Researcher: The target is the DUF1737 domain-containing protein from Histidinibacterium aquaticum.

Target sequence: MRETPMSRIAEYKVLRTFYASNNTDGQHDRLSKQVNDYIDAGWQPFGALSLAVAGDVVVVTQPIVRYEP

Starting antibody Fv, each chain numbered sequentially: VH: QVQLQQSGPGLVKPSQTLSLTCGISGDSVTNTDLFWNWLRQSPSRGLEWLGRTDYYVRWLNDYAVSMKSRITINPDTSRNQFSLQLNSVTPEDTAVYYCARAPRKRGHSDNSAIDVWGRGTLVTVSS VL: QSVLTQPPSASGTPGQRVTISCSGSSSNIGEFDVNWYQQVPGKPPKLLIYYDDKRPSGVSDRFSGSKSGTSASLAISGLQSEDEADYYCEAWDEFFLQAVFGGGTKLTVL

Predicted structure:
Amino acid sequence: MRETPMSRIAEYKVLRTFYASNNTDGQHDRLSKQVNDYIDAGWQPFGALSLAVAGDVVVVTQPIVRYEP
Amino acid sequence: QVQLQQSGPGLVKPSQTLSLTCGISGDSVTNTDLFWNWLRQSPSRGLEWLGRTDYYVRWLNDYAVSMKSRITINPDTSRNQFSLQLNSVTPEDTAVYYCARAPRKRGHSDNSAIDVWGRGTLVTVSS
Amino acid sequence: QSVLTQPPSASGTPGQRVTISCSGSSSNIGEFDVNWYQQVPGKPPKLLIYYDDKRPSGVSDRFSGSKSGTSASLAISGLQSEDEADYYCEAWDEFFLQAVFGGGTKLTVL
Repeated sequence: MRETPMSRIAEYKVLRTFYASNNTDGQHDRLSKQVNDYIDAGWQPFGALSLAVAGDVVVVTQPIVRYEP
Repeated sequence: QVQLQQSGPGLVKPSQTLSLTCGISGDSVTNTDLFWNWLRQSPSRGLEWLGRTDYYVRWLNDYAVSMKSRITINPDTSRNQFSLQLNSVTPEDTAVYYCARAPRKRGHSDNSAIDVWGRGTLVTVSS
Repeated sequence: QSVLTQPPSASGTPGQRVTISCSGSSSNIGEFDVNWYQQVPGKPPKLLIYYDDKRPSGVSDRFSGSKSGTSASLAISGLQSEDEADYYCEAWDEFFLQAVFGGGTKLTVL
């Protein structure tokens, strides 16, 4: 017996921000603002954020989705 | 109707601190949708971005790599202004200094475009 | 040297179309939007084009912007004597974590 999904994903987007690897304090607040802009537009975070380091720069990504009504 | 009014001394001696202030009317320095920038311009180096400050939850700063060791940008919420301090100046710091407002691109963390500029302040560094 | 590369000068006659290039890299123009500023001598810069191709209110539709890969272009159609000015491109750079400017292009209207 399978449960029917409540809703389908209508759109998927990956958000990201960049900051110095030696200056991480407060930088997540800019990503939070970016995500909250999308929450106000009907999106939700989807899964965990991911980090990558490229030299002295950290890239943080957050998948977001919007569901069908 | 947003206006930026710069103030500060136009002559600074070498090794001293350059200090400028930018007053804001028609907007708030705590507006979470905005970056508050300092730039400068000289004939030899053209237009240079120095740094910015912005507010969301807490105050953040970004500084140009060439300036990080000497620069501080501070907001003053009670006076609705933001300041520039540049330490240990040399004659190479002689330039016209601008403050500027840049709306943050919605849905982005770093993208912005400068839409309001101060009139500029010539600062001469000379003994 | 400026991080973004612009020709130091450009020229045209009234009524012509002129383009000004801005060359960058994957860490700036390749990743972030390009803004263009016009500066008439003795005045502060003025926003002319933002986010690659958008015009602020009050800017003539004779001005247009475009981007391809790591290069951007400002086009001025129907050139007029008041277009004589310096033009700067600007973008954020994810490697340096700062805004970077072109060296500027002085446009002369002949």

Modeller: All structures and binding effects here are predicted rather than measured.

Researcher: Up, down or flat: how does a mutant with heavy-chain (HC) R106→Y and light-chain (LC) F32→V affect binding?

Modeller: Flat, as predicted. In CDR-H3, tyrosine keeps arginine's hydrogen bond to the backbone of target D37 and adds packing against target Y38. In CDR-L1, valine loses contact with target F18. Gain and loss may cancel. The starting design remains the parent.

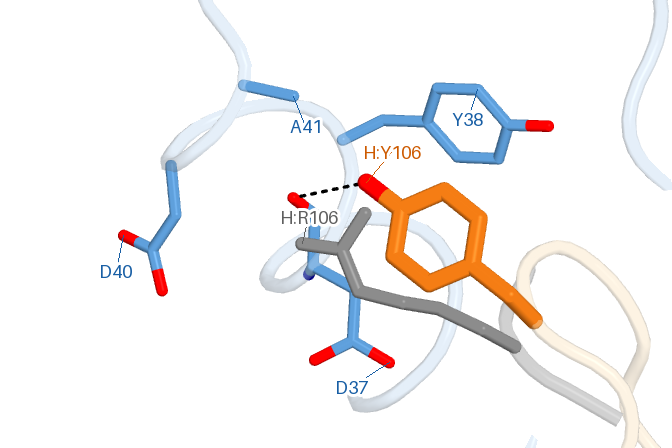
HC R106→Y near target D37, Y38 and D40, with the old side chain gray, the new one orange and the target blue. Only one of the repeated predictions is pictured each time, with dashes for its possible hydrogen bonds; the discussion ignores those that don't recur across predictions.

Researcher: Is binding preserved, improved or reduced with HC D110→V and LC E94→N?

Modeller: Predicted to improve, so this becomes the parent. HC 110 trades a salt bridge with target R30 for a glancing contact, while LC 94, in CDR-L3, still rests against target F18. Shedding acids may suit the surroundings of that aromatic ring, though neither replacement can take sole credit.

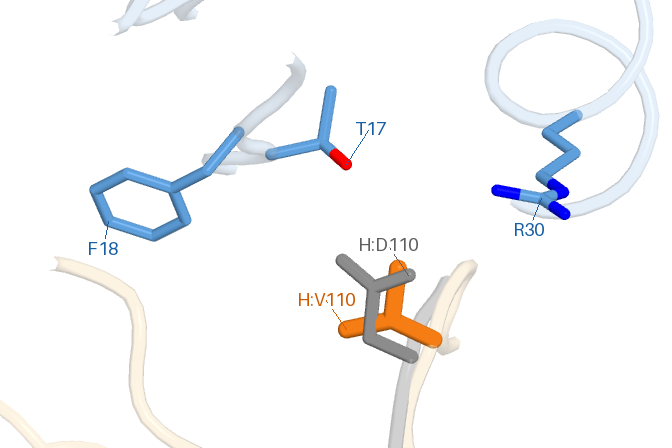
HC D110→V with target T17, F18 and R30.

Researcher: Is HC S109→P likely to strengthen binding?

Modeller: No, it is predicted to weaken it. This CDR-H3 serine hydrogen-bonds to target T17 and lies against R30 and Q34. Proline touches all three but cannot form the bond, and may also constrain the loop. The parent stays.

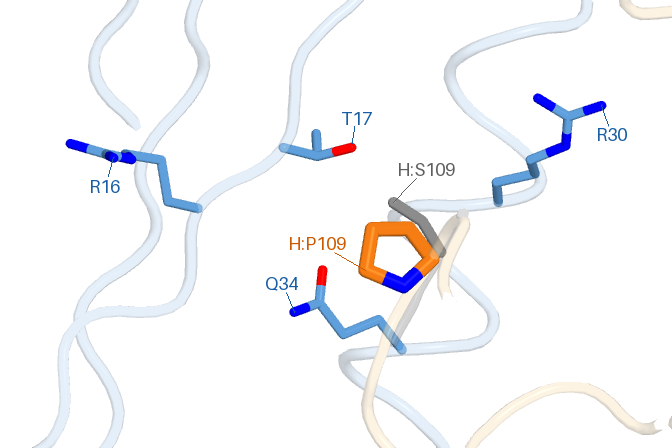
HC S109→P with target T17, R30 and Q34.

Researcher: What happens with HC T32→E?

Modeller: Predicted binding stays put, as does the parent. The CDR-H1 threonine hydrogen-bonds to target K33, and glutamate does so through its backbone. The added charge finds no salt bridge, perhaps explaining the lack of gain.

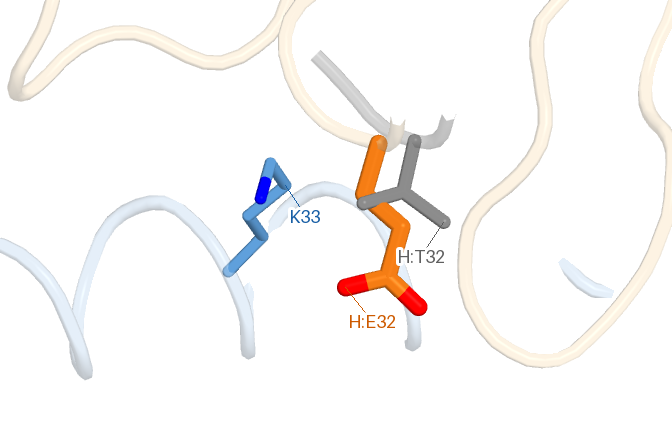
HC T32→E with target K33.

Researcher: Any benefit from HC R104→F with HC S109→P?

Modeller: None; the pair is a large predicted liability and is dropped. Phenylalanine still lies against target K33 but forfeits arginine's salt bridge to target D37, which HC R106 also releases. Proline again loses the bond to target T17. The fall exceeds that with proline alone, suggesting the arginine matters despite the like charge of K33.

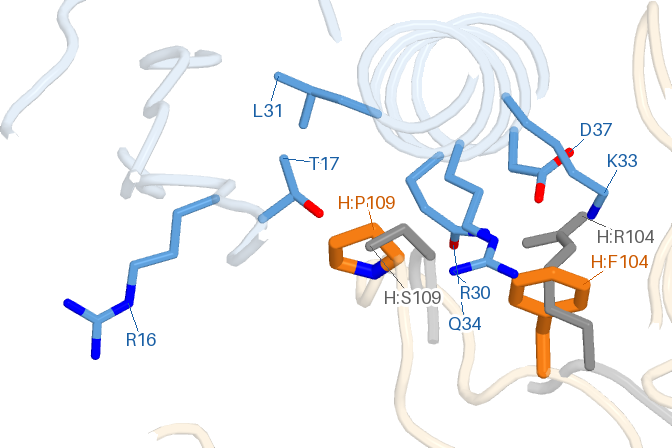
HC R104→F and HC S109→P with target T17, K33, Q34 and D37.

Researcher: Up, down or flat for HC L60→F with HC S109→A?

Modeller: Down, by prediction, so the parent stands. In CDR-H2, phenylalanine covers target G26 and R30 as leucine does. Alanine loses serine's bond to target T17 and its contact with Q34, making it the likelier culprit, though it is not isolated.

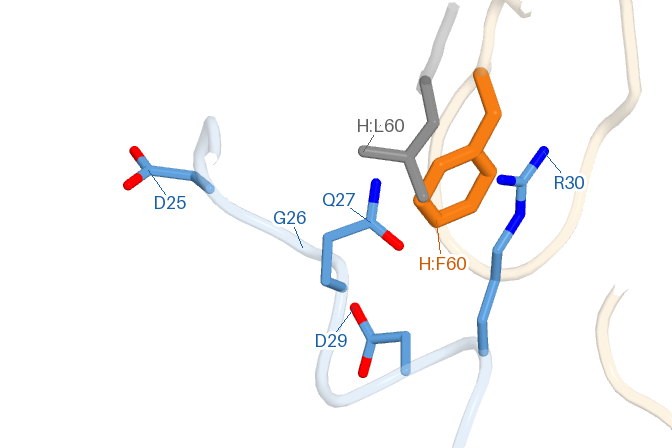
HC L60→F with target G26, Q27 and R30.

Researcher: Does LC N94→D preserve, improve or reduce binding?

Modeller: It reduces predicted binding, and asparagine stays. Both side chains sit against target F18, while HC S109 loses contact with target Q34. Their shapes are so alike that negative charge beside the ring is the probable problem.

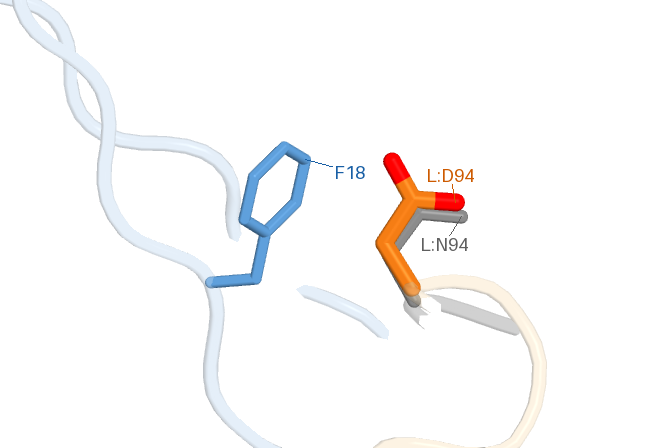
LC N94→D with target F18.

Researcher: Are HC R58→N and HC G107→V likely to strengthen binding?

Modeller: No, they probably weaken it, and neither is kept. The CDR-H2 arginine forms salt bridges with target D25 and D29, whereas asparagine only grazes D29. The CDR-H3 glycine's backbone bonds to target Q34 and D37; valine keeps only Q34, and HC R106 loses D37 too. Either replacement could be responsible.

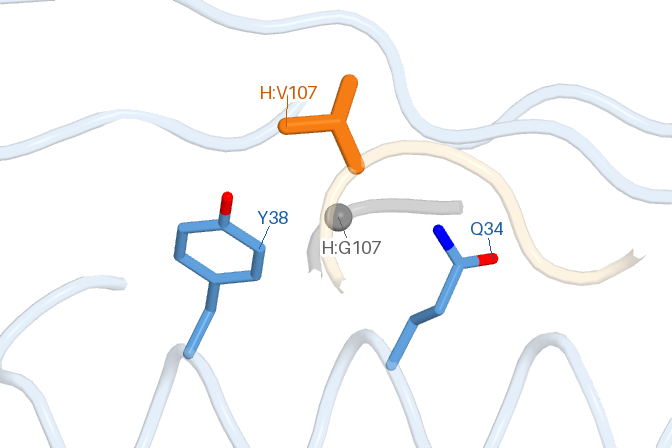
HC G107→V with target Q34 and Y38, the old binder laid onto the new pose.

Researcher: What happens with HC G107→W?

Modeller: Binding likely goes down, so glycine stays. Tryptophan adds packing against target D37, Y38 and A41, yet the backbone bond to D37 and the HC R106 salt bridge vanish, as with valine. The loop seems to need glycine's compactness to settle against this helix.

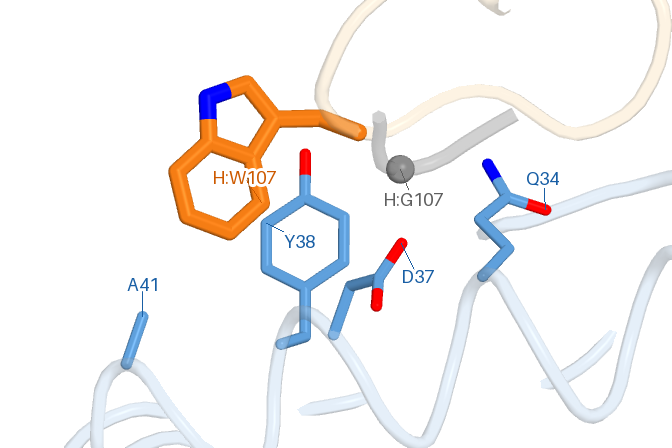
HC G107→W with target Q34, D37, Y38 and A41.

Researcher: Any benefit from HC L60→F with HC V110→L?

Modeller: Yes, a predicted benefit, and both enter the parent. Phenylalanine adds target Q27 to its contacts with G26 and R30. Valine only brushes target R30, but the longer leucine reaches F18, a natural hydrophobic partner. HC S109 also gains a hydrogen bond to target Q34. The credit cannot be divided.

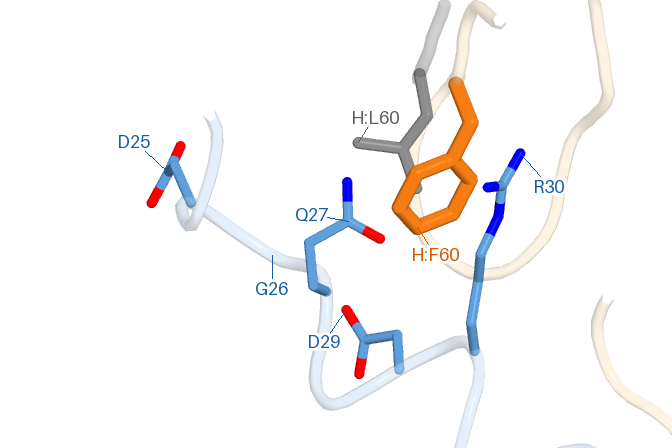
HC L60→F with target G26, Q27 and R30.

Researcher: Up, down or flat for HC F35→Y with LC F95→Y?

Modeller: Sharply down in the prediction, so both phenylalanines stay. HC 35 skims target R30 either way, and LC 95 loses a faint contact with target V57. That hardly explains the drop. However, HC T32, HC R106 and HC S109 all lose polar bonds, so the added hydroxyls may unsettle the loops.

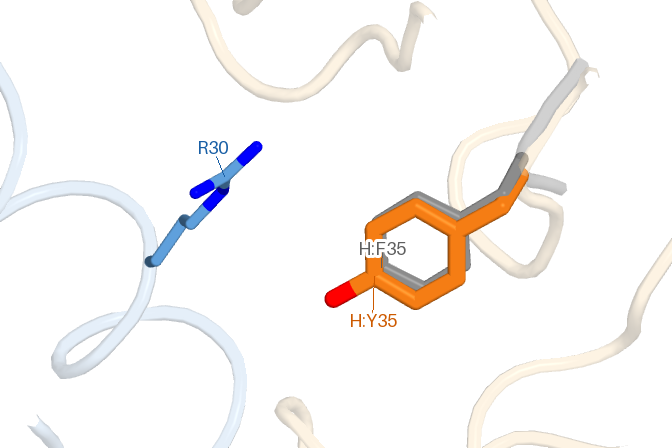
HC F35→Y with target R30.

Researcher: Is binding preserved, improved or reduced following HC R106→N?

Modeller: Greatly reduced, by prediction, and the parent is unchanged. Asparagine touches target D37 without arginine's salt bridge, and HC R104 loses its bridge there too. Tyrosine was tolerated in the earlier paired mutant, so reach may matter as well as charge.

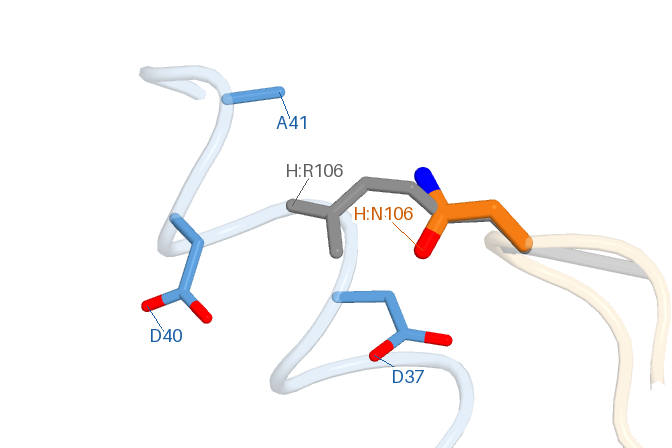
HC R106→N with target D37, D40 and A41.

Researcher: Is HC F60→T likely to strengthen binding?

Modeller: Yes, likely, and this becomes the parent. Threonine gives up target Q27 but keeps G26 and R30, and neighbouring HC N61 gains a backbone hydrogen bond to target N23. The smaller side chain may let CDR-H2 nestle closer to this polar surface.

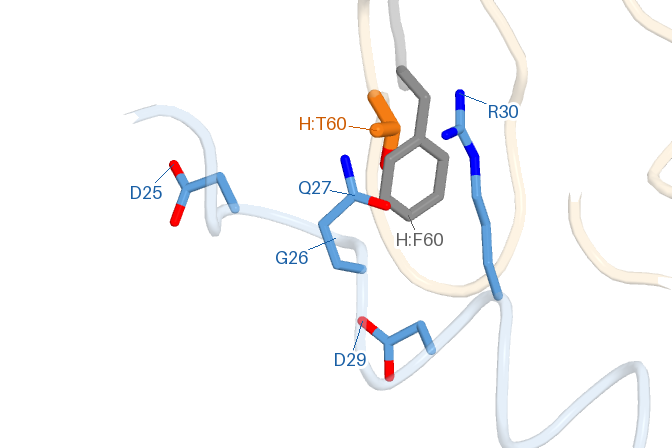
HC F60→T with target G26, Q27 and R30.

Researcher: What happens with LC N94→G and LC L97→F?

Modeller: Binding likely goes down, and both are dropped. Glycine retains little of asparagine's contact with target F18. Phenylalanine covers the same strand residues as leucine: target F18, Y19, A20 and V57. Lost packing or an awkwardly large ring could be to blame.

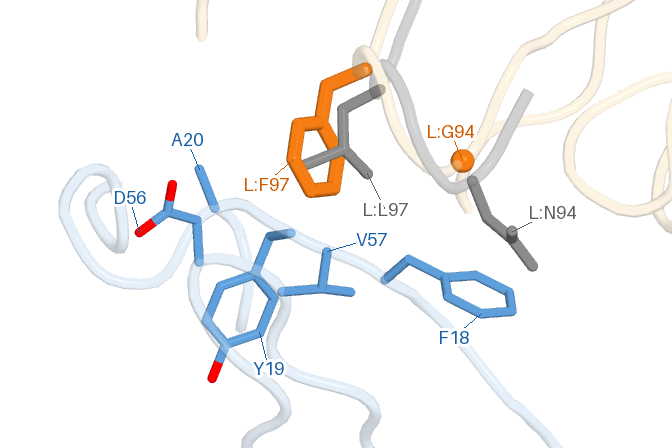
LC N94→G and LC L97→F with target F18, Y19, A20 and V57.

Researcher: Any benefit from HC D54→S with HC Y56→F?

Modeller: None; they are a severe predicted liability, and the parent stays. In its CDR-H2, the aspartate forms a salt bridge with target R30 and the tyrosine lies across D29 and K33. The mutant has no reliably modelled pose, so its contacts are unknown. Losing the acid is a plausible cause, but the missing tyrosine hydroxyl may contribute.

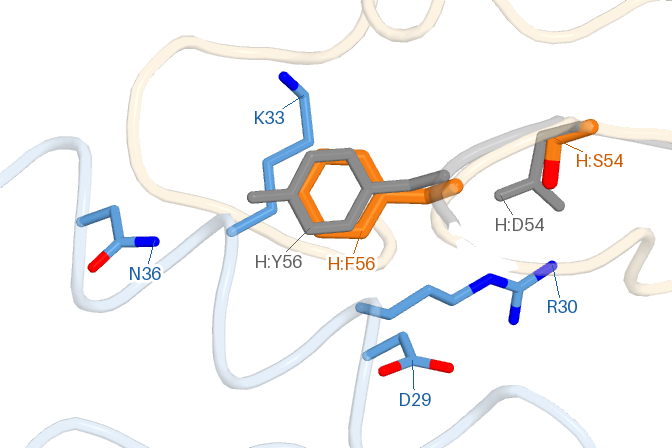
HC D54→S and HC Y56→F with target D29, R30 and K33, the mutant laid onto the parent's pose.

Researcher: Which design is best overall?

Modeller: The one carrying HC L60→T, HC D110→L and LC E94→N. It is predicted to bind far better than the start, with a confidently modelled interface.

Its sequence: VH: QVQLQQSGPGLVKPSQTLSLTCGISGDSVTNTDLFWNWLRQSPSRGLEWLGRTDYYVRWTNDYAVSMKSRITINPDTSRNQFSLQLNSVTPEDTAVYYCARAPRKRGHSLNSAIDVWGRGTLVTVSS VL: QSVLTQPPSASGTPGQRVTISCSGSSSNIGEFDVNWYQQVPGKPPKLLIYYDDKRPSGVSDRFSGSKSGTSASLAISGLQSEDEADYYCEAWDNFFLQAVFGGGTKLTVL

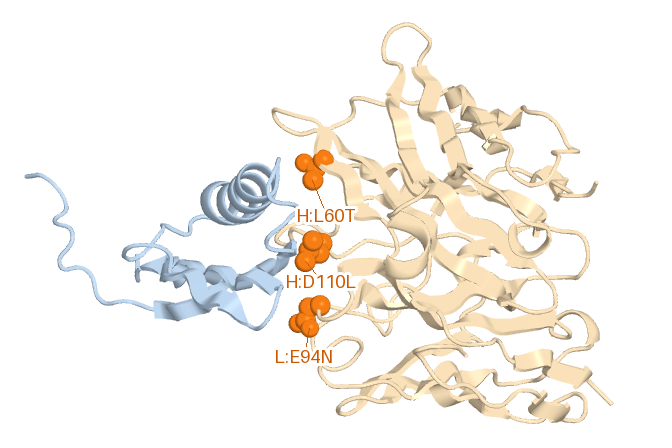
The whole final complex, target pale blue and binder pale orange, with side chains that differ from the start as orange spheres.

Researcher: What does this target want from a binder?

Modeller: The predictions favor matched charges along its helix and the adjoining loop. HC D54 and HC D62 meet target R30, HC D33 meets K33, and HC R58 meets D25 and D29. HC R104 and HC R106 engage target D37, the latter also D40. Close to the helix, they favor small residues: glycine at HC 107, serine at HC 109, and threonine over phenylalanine at HC 60.

Around target F18 they favor uncharged packing from HC L110, LC N94 and LC L97. They disfavor an acid at LC 94, bulk at HC 107, proline at HC 109 and asparagine at HC 106. On evidence from paired replacements only, they also favor leaving HC F35, HC D54, HC Y56 and LC F95 alone.